Biochemist: How does a nanobody grip a site that combines aromatic side chains, charges of both signs and exposed strand backbone? The target is an ABM domain-containing protein.

Target sequence: MINIVAKITPNAALFTECKGRLQQMLQPTLAEPGCIRFELYEDLDQQCLFLIEKFASQAALDEHYQQPYVKEVFAFYESALALPVEINKLHMI

Starting nanobody: DVQLVESGGGLVQPGGSLRLSCAASGFTSNVYFLGWFRQAPGKEREFIGTIEARDGRTWYAVSEKGRFTISRDNSKNTLYLQMNSLRPEDTAVYYCARTLFSDLSGPLIYWGQGTLVTVSS

The two are predicted to dock like this:
């Protein structure tokens, strides 16, 4: 089980576009056999986005990263972020 | 295209020092991490440390604290690895990597070709 909290901090001018792109990624990600949880949240005070993710295995996460809809979002990140994506890999207690 | 070119590898005696360089190009912003990894023959690739390009903050693997220093030339897109007190077990191919993700894993890692460091009498 792989649990991830990702914090995405886009440039302020691109926040709405970034949110829309992440929203469009939700449905196809949830349809992946190895995806257990994939939820998008926003923090309007900090103008950042959070993804709450759970995948069955590292292999399932690697397959997710290879999907065309994920690669499109990652290509957008190359020029749209104010900070690198903060990745937190978590264990449930 | 993102390109990473390592240099500065070579033969060095135990106890010696060596400075590796990574010339980085093809980036459209300064929002990324640059890091060093190594792979000894028959071993998995091992994380050494990373630097955030924007603010210069560094993180090191616990096992390499105190001997290795990561730095960056502000006027160039060049990452450095200063290695001191080298030991035969530091013999490996050393790789530079770039990612947008804080844990230097996942999908957006770009790897250099590697530079060989041999520590031997």
């Amino acid at each position: 089980m792989i649990n991830i909290v990702a914090k995405i901090t886009p440039n302020a001018a691109l926040f709405t576009e970034c949110k829309g792109r992440l929203q469009q990624m939700l449905q196809p990600t949830l349809a992946e056999p190895g995806c257990i949880r994939f939820e998008l949240y926003e923090d309007l005070d900090q103008q950042c986005l959070f993804l709450i993710e759970k995948f069955a295995s590292q292999a399932a996460l690697d397959e997710h990263y290879q999907q065309p809809y994920v690669k499109e979002v990652f290509a957008f990140y190359e020029s749209a972020l104010a900070l690198p994506v903060e990745i937190n890999k978590l264990h449930m207690i | 295209d993102v390109q990473l070119v390592e240099s500065g590898g070579g033969l060095v005696q135990p106890g010696g020092s060596l400075r590796l360089s990574c010339a980085a190009s093809g980036f459209t912003s300064n929002v990324y991490f640059l890091g060093w990894f190594r792979q000894a023959p028959g071993k998995e690739r091992e994380f050494i440390g990373t630097i955030e390009a924007r603010d210069g903050r560094t993180w090191y693997a616990v096992s390499e604290k105190g001997r290795f220093t990561i730095s960056r030339d502000n006027s160039k897109n060049t990452l450095y690895l200063q290695m001191n007190s080298l030991r035969p077990e530091d013999t490996a191919v050393y790789y530079c990597a770039r990612t947008l993700f804080s844990d230097l894993s996942g999908p957006l890692i770009y790897w250099g070709q590697g530079t060989l460091v041999t520590v031997s009498s």

Structural biologist: It has to cover the nonpolar surface while finding partners for the polar groups. All structures and outcomes here come from computation, not experiment. Numbering is sequential along each chain, with no antibody scheme.

At the start, the binder's CDR3 pairs its backbone with target Val85 through Leu100 and Ser102, while its Phe101 lies against target Phe74, Tyr77, Val85 and Ile87. Binder Arg98 and Asp103 form salt bridges with target Glu78 and Lys89, respectively.

Biochemist: Each edit is to the binder and is judged against the running best. What does Glu52Phe do?

Structural biologist: It is predicted to strengthen binding and is kept. In CDR2, the glutamate only grazes target Pro84, whereas phenylalanine rests against it. An aromatic face plausibly suits the proline ring, though shedding the charge may also matter.

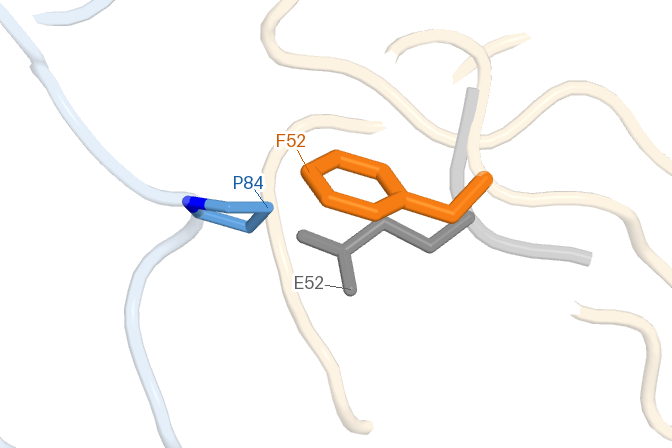
Glu52Phe beside target Pro84, with the old side chain gray, the new one orange and target residues blue. Only one of the repeated predictions is pictured each time, with dashes for its possible hydrogen bonds; the discussion ignores those that don't recur across predictions.

Biochemist: What about Thr99Ser in CDR3?

Structural biologist: The predicted effect is negative, so threonine stays. Neither residue keeps in touch with the target, and the contacts do not explain the loss.

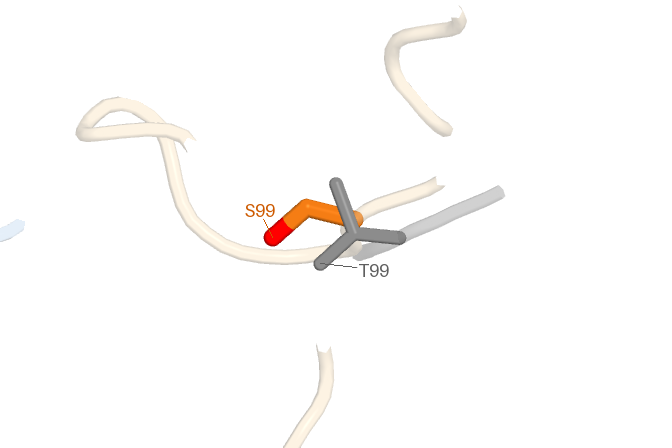
Thr99Ser, with no target residue near enough to draw.

Biochemist: And Leu104Phe, in the same loop?

Structural biologist: It outperforms in silico and joins the running best. Neither side chain holds a target contact, and binder Asp103 stops touching target Ile87, so the gain has no evident interface explanation.

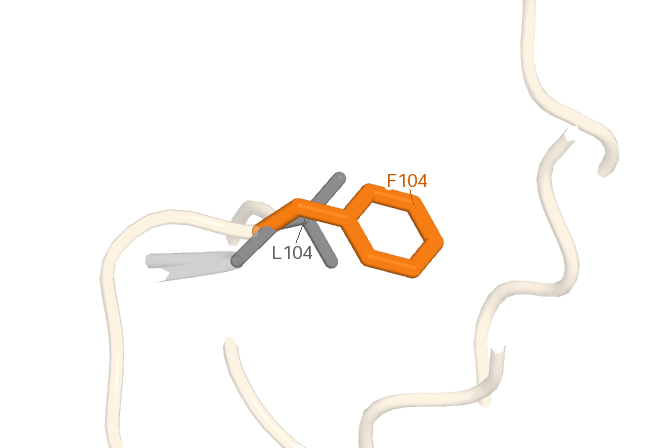
Leu104Phe, with no target residue within drawing range.

Biochemist: How does Thr58Ile fare?

Structural biologist: Predicted binding is essentially unchanged, and the edit is dropped. This CDR2 position has no lasting target contact either way. Binder Phe101 regains target Tyr77, a contact that comes and goes between models.

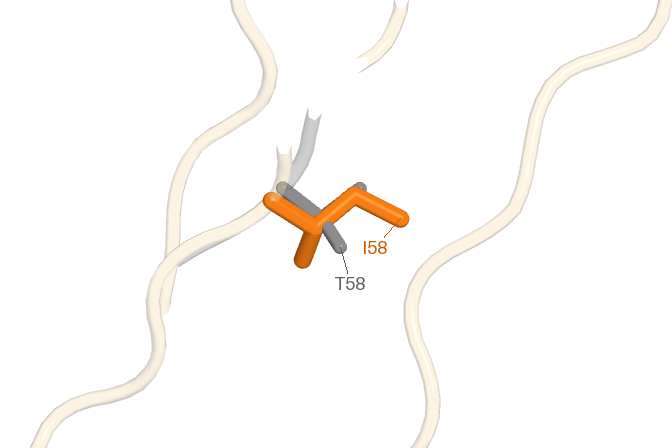
Thr58Ile, with no target residue close enough to show.

Biochemist: What happens with Pro107Met?

Structural biologist: It is predicted to destabilize the complex, so proline remains. This CDR3 proline sits against the target's helical residues Tyr65 and Phe74, while methionine retains only Tyr65. The compact ring probably fits this aromatic surface better than a flexible chain.

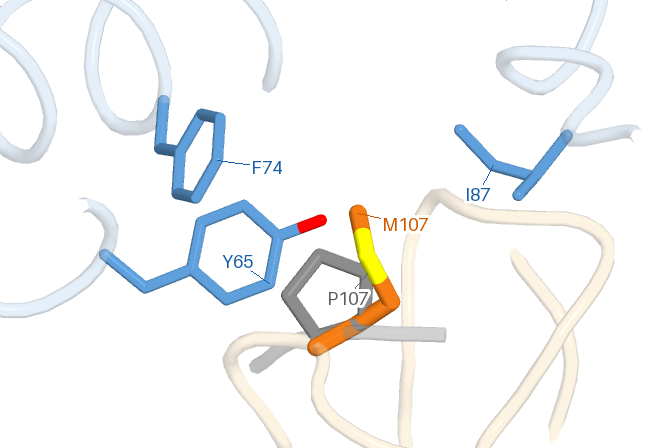
Pro107Met with target Tyr65, Phe74 and Ile87.

Biochemist: And the charge reversal Arg98Glu?

Structural biologist: That is expected to reduce affinity and is set aside. The salt bridge from CDR3 to target Glu78 disappears, and the new glutamate finds no partner. Losing that charge pair is the likely cost.

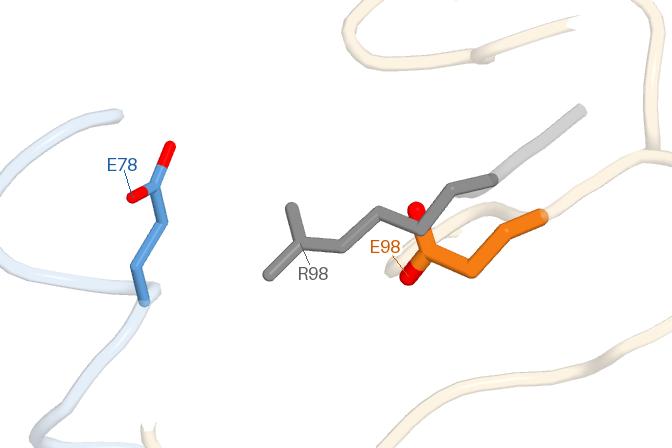
Arg98Glu with target Glu78.

Biochemist: What does Ser102Asp change?

Structural biologist: The predicted effect is neutral, and serine stays. Aspartate preserves the hydrogen bonds to the backbone of target Val85 and Ile87. It also touches target Glu86, bringing like charges together, so added packing and repulsion may cancel.

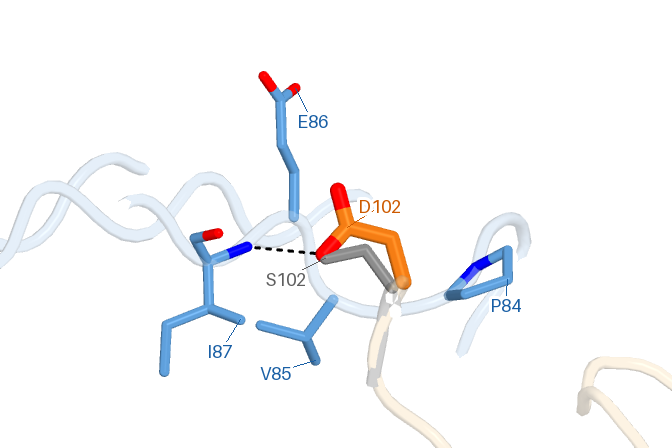
Ser102Asp with target Pro84, Val85, Glu86 and Ile87.

Biochemist: How about Pro107Arg?

Structural biologist: It underperforms in silico and is not kept. Arginine hydrogen-bonds to target Tyr65 and lies against it and Ile87, but gives up Phe74. Binder Phe101 and Asp103 also recover packing. As with methionine, losing Phe74 or proline's rigidity may be decisive.

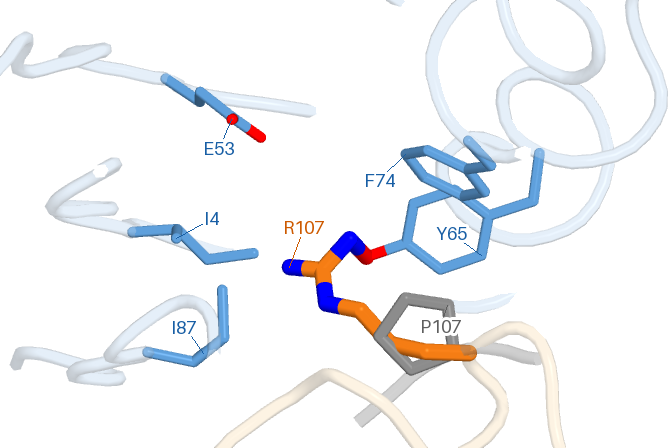
Pro107Arg with target Ile4, Glu53, Tyr65, Phe74 and Ile87.

Biochemist: What is the result of Phe52Ile?

Structural biologist: It is predicted to weaken binding, so phenylalanine stays. Isoleucine still meets target Pro84, and CDR3 gains some packing, but binder Thr28 loses its hydrogen bond to the backbone of target Glu78. Being nonpolar is apparently not enough at position 52.

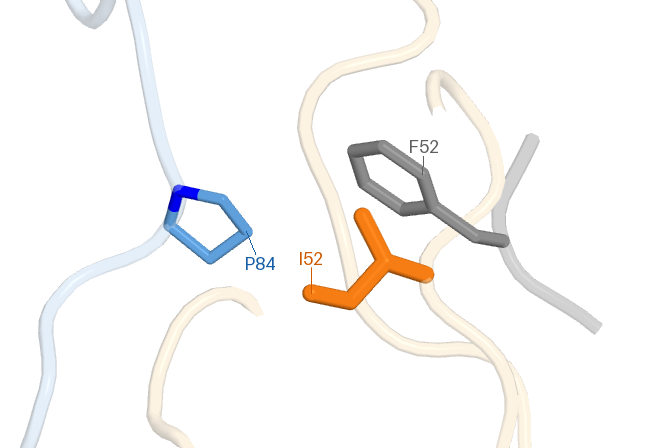
Phe52Ile with target Pro84.

Biochemist: And Arg98Phe?

Structural biologist: The predicted effect is negative, and arginine is retained. Phenylalanine makes no lasting contact, and target Glu78 loses both the salt bridge and its bond to binder Thr28. A new hydrogen bond from binder Tyr110 to Glu78 seems an inadequate substitute.

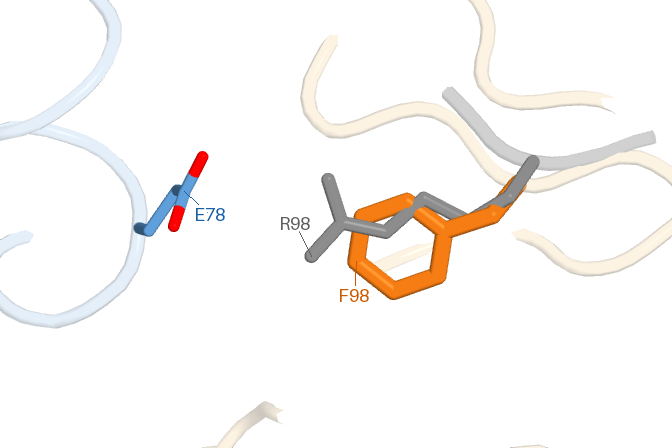
Arg98Phe with target Glu78.

Biochemist: What about Arg54Ser in CDR2?

Structural biologist: This edit is expected to reduce affinity and is dropped. Arginine hydrogen-bonds to the backbone of Ala82 in a target loop. Serine does not, presumably because it is too short.

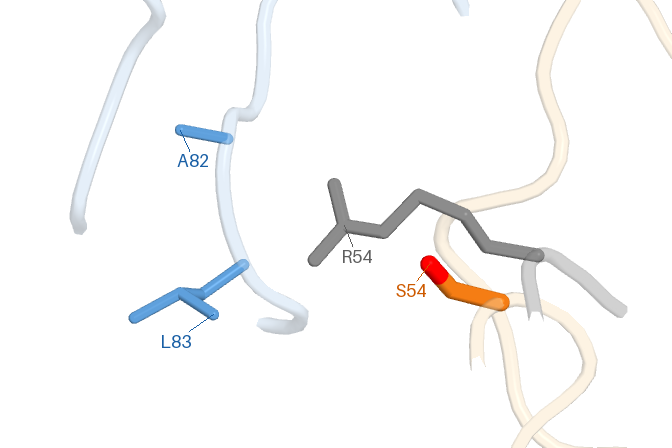
Arg54Ser with target Ala82 and Leu83.

Biochemist: How does Pro107Leu do?

Structural biologist: It underperforms badly in silico and is rejected. No reliable bound arrangement emerges, so what replaces proline's contacts with target Tyr65 and Phe74 is unknown. The result suggests that shape or backbone restraint matters here beyond hydrophobicity.

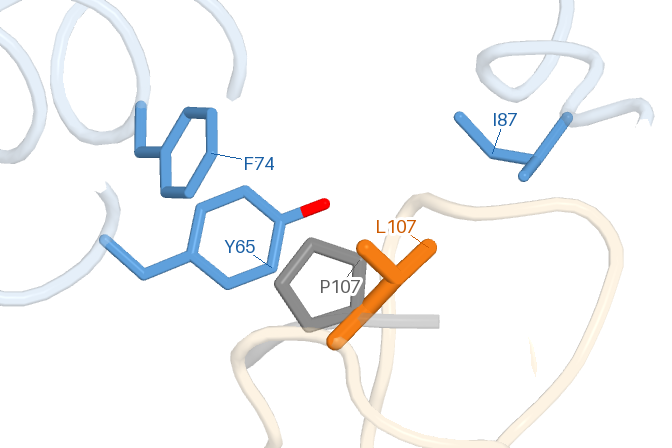
Pro107Leu with target Tyr65, Phe74 and Ile87.

Biochemist: What comes of Arg57Ser + Thr99Ser + Ile109Ala?

Structural biologist: Together they are predicted to stabilize the complex, and all join Phe52 and Phe104 in the running best. None of these CDR2 and CDR3 positions steadily touches the target, before or after. Elsewhere, binder Phe101 regains target Tyr77, and binder Asp103 recovers target Ile87 and its salt bridge with Lys89, while binder Thr28 loses its hydrogen bond.

The loops may settle differently, but no single edit can take the credit. Thr99Ser alone is unfavorable in its earlier trial, so it may either depend on context or simply be carried along.

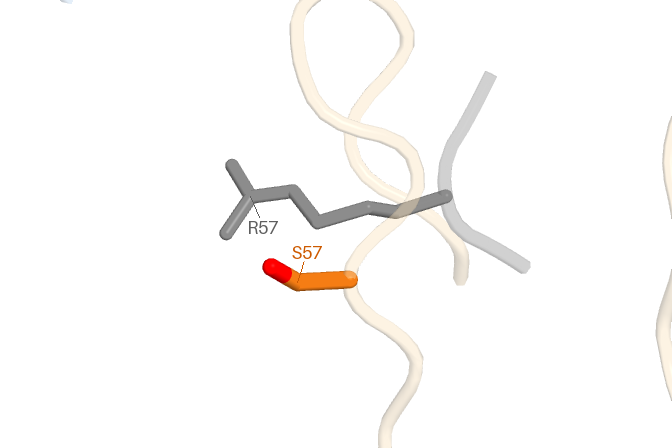
Arg57Ser, with no target residue near enough to draw.

Biochemist: And Tyr32Phe + Phe52Ile + Leu100Arg?

Structural biologist: The predicted effect is strongly negative, and none is kept. Position 32 in CDR1 only brushes target Pro84 either way. Binder Phe52 by now covers target Leu83 and Pro84, and isoleucine keeps only Pro84. Arg100 retains the backbone bond and adds a salt bridge to target Glu78, but loses leucine's contact with Tyr77. Lost packing may outweigh the charge pair, though the edits cannot be separated.

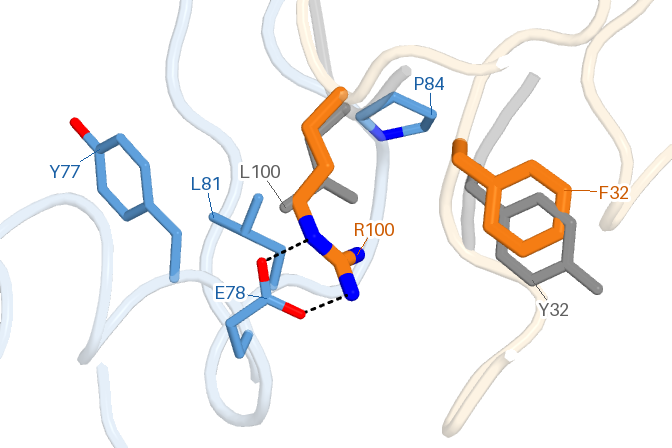
Leu100Arg and Tyr32Phe with target Tyr77, Glu78, Leu81 and Pro84.

Biochemist: What does Ser102Ile do?

Structural biologist: It is predicted to weaken binding greatly, so serine stays. Serine bonds to the backbone of target Val85 and Ile87, whereas the isoleucine variant cannot be placed with confidence. Since aspartate is tolerated, a bulky, branched nonpolar group may fit poorly beside this strand.

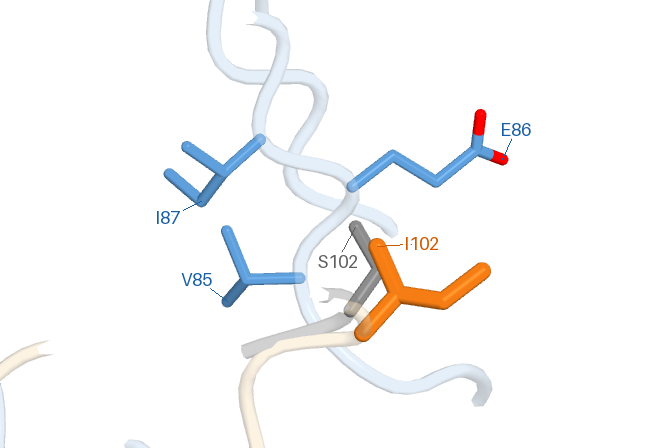
Ser102Ile with target Val85, Glu86 and Ile87.

Biochemist: How about Leu34Met + Arg54Asn + Pro107Arg?

Structural biologist: That set is expected to reduce affinity sharply and is discarded. Position 34 in CDR1 has no steady contact in either form. Asn54 loses the bond to target Ala82, and Arg107 trades target Tyr65 and Phe74 for Gln66. Binder Leu100 shifts from target Glu78 to Leu81, and binder Phe101 leaves Tyr77. This agrees with earlier trials at 54 and 107, without isolating either.

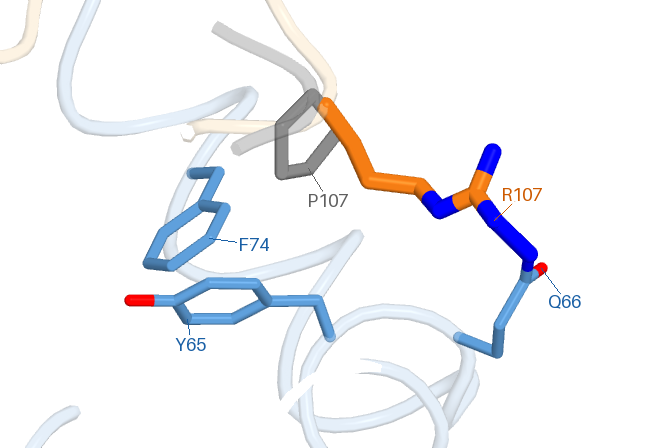
Pro107Arg with target Tyr65, Gln66 and Phe74.

Biochemist: What happens with Phe52Asn?

Structural biologist: It performs about equally in silico, and phenylalanine remains. Asparagine keeps target Pro84 but not Leu83, so an aromatic ring appears dispensable. Perhaps a flat, uncharged group suits the proline better than glutamate or branched isoleucine, although these trials have different sequence backgrounds.

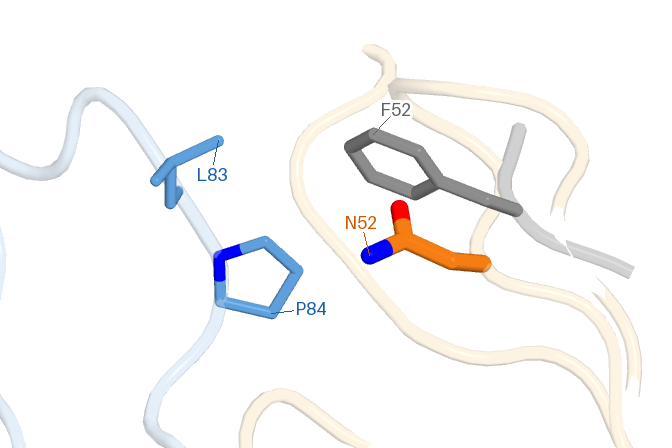
Phe52Asn with target Leu83 and Pro84.

Biochemist: And Leu100Lys?

Structural biologist: It is predicted to destabilize the complex severely and is dropped. Lysine keeps target Tyr77, Glu78 and the backbone bond to Val85, and even adds Leu81, so lost contacts cannot explain it. Partly burying a charge may be the penalty.

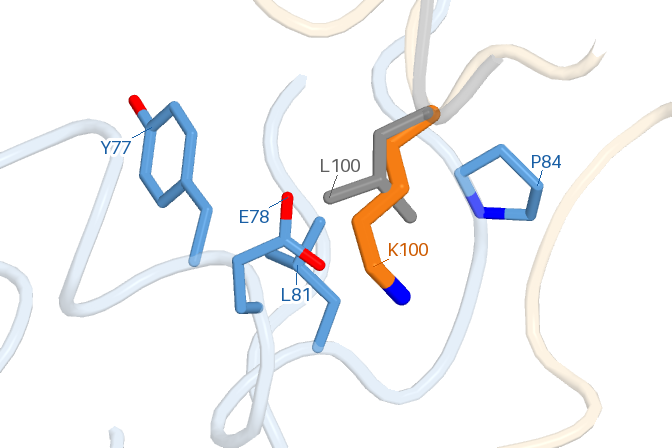
Leu100Lys with target Tyr77, Glu78, Leu81 and Pro84.

Biochemist: What about Leu100Asn?

Structural biologist: It underperforms by a wide margin in silico, so leucine stays. The backbone bond survives, but the side chain no longer rests on target Tyr77 and Glu78, although binder Leu108 now reaches Glu78. Taken with lysine and arginine, this suggests a need for nonpolar bulk against the helix.

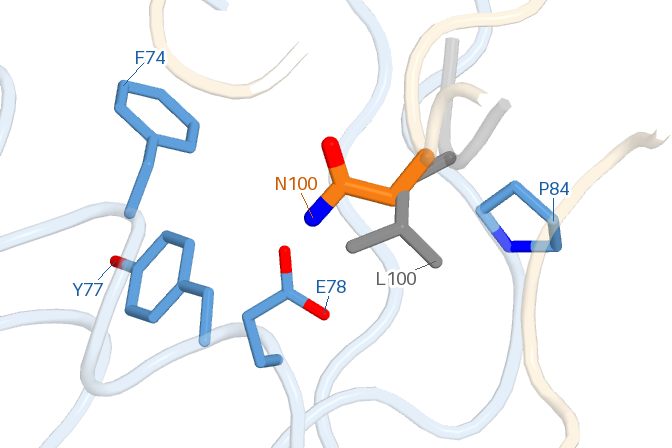
Leu100Asn with target Phe74, Tyr77, Glu78 and Pro84.

Biochemist: Which design is best overall?

Structural biologist: The one carrying Glu52Phe + Arg57Ser + Thr99Ser + Leu104Phe + Ile109Ala. It far outperforms the start in silico, with moderate confidence in its modelled interface.

Final sequence: DVQLVESGGGLVQPGGSLRLSCAASGFTSNVYFLGWFRQAPGKEREFIGTIFARDGSTWYAVSEKGRFTISRDNSKNTLYLQMNSLRPEDTAVYYCARSLFSDFSGPLAYWGQGTLVTVSS

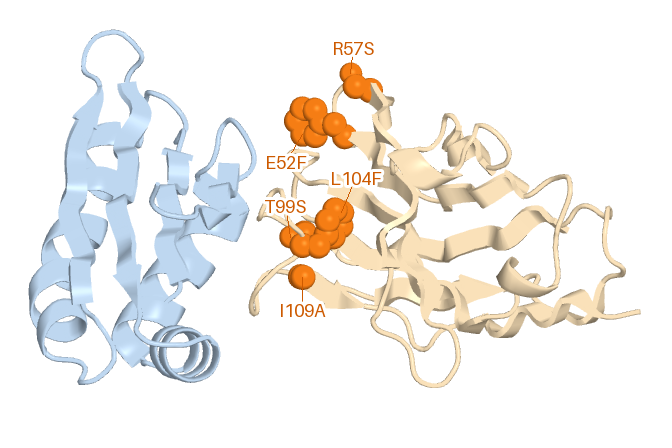
The whole final complex, with the target pale blue, the binder pale orange and side chains that differ from the start as orange spheres.

Biochemist: So what does this target want from a binder?

Structural biologist: The predictions favor a CDR3 that pairs with the backbone of target Val85 and covers the neighboring aromatics. That means nonpolar leucine at 100, a small polar residue at 102 and proline at 107. Binder Phe101 and Leu108 share that surface, though no trial varies them.

Around this core, they favor binder Arg98 for target Glu78 and binder Arg54 for the Ala82 backbone, with the unedited Asp103 facing target Lys89. Target Pro84 is covered by binder Val31, Phe33 and position 52, where phenylalanine or asparagine serves.

They disfavor charged or polar residues at 100, isoleucine at 52 or 102, and replacing Pro107 or either contacting arginine. Positions without direct contacts can also shift predicted affinity, so they deserve attention both alone and in combination.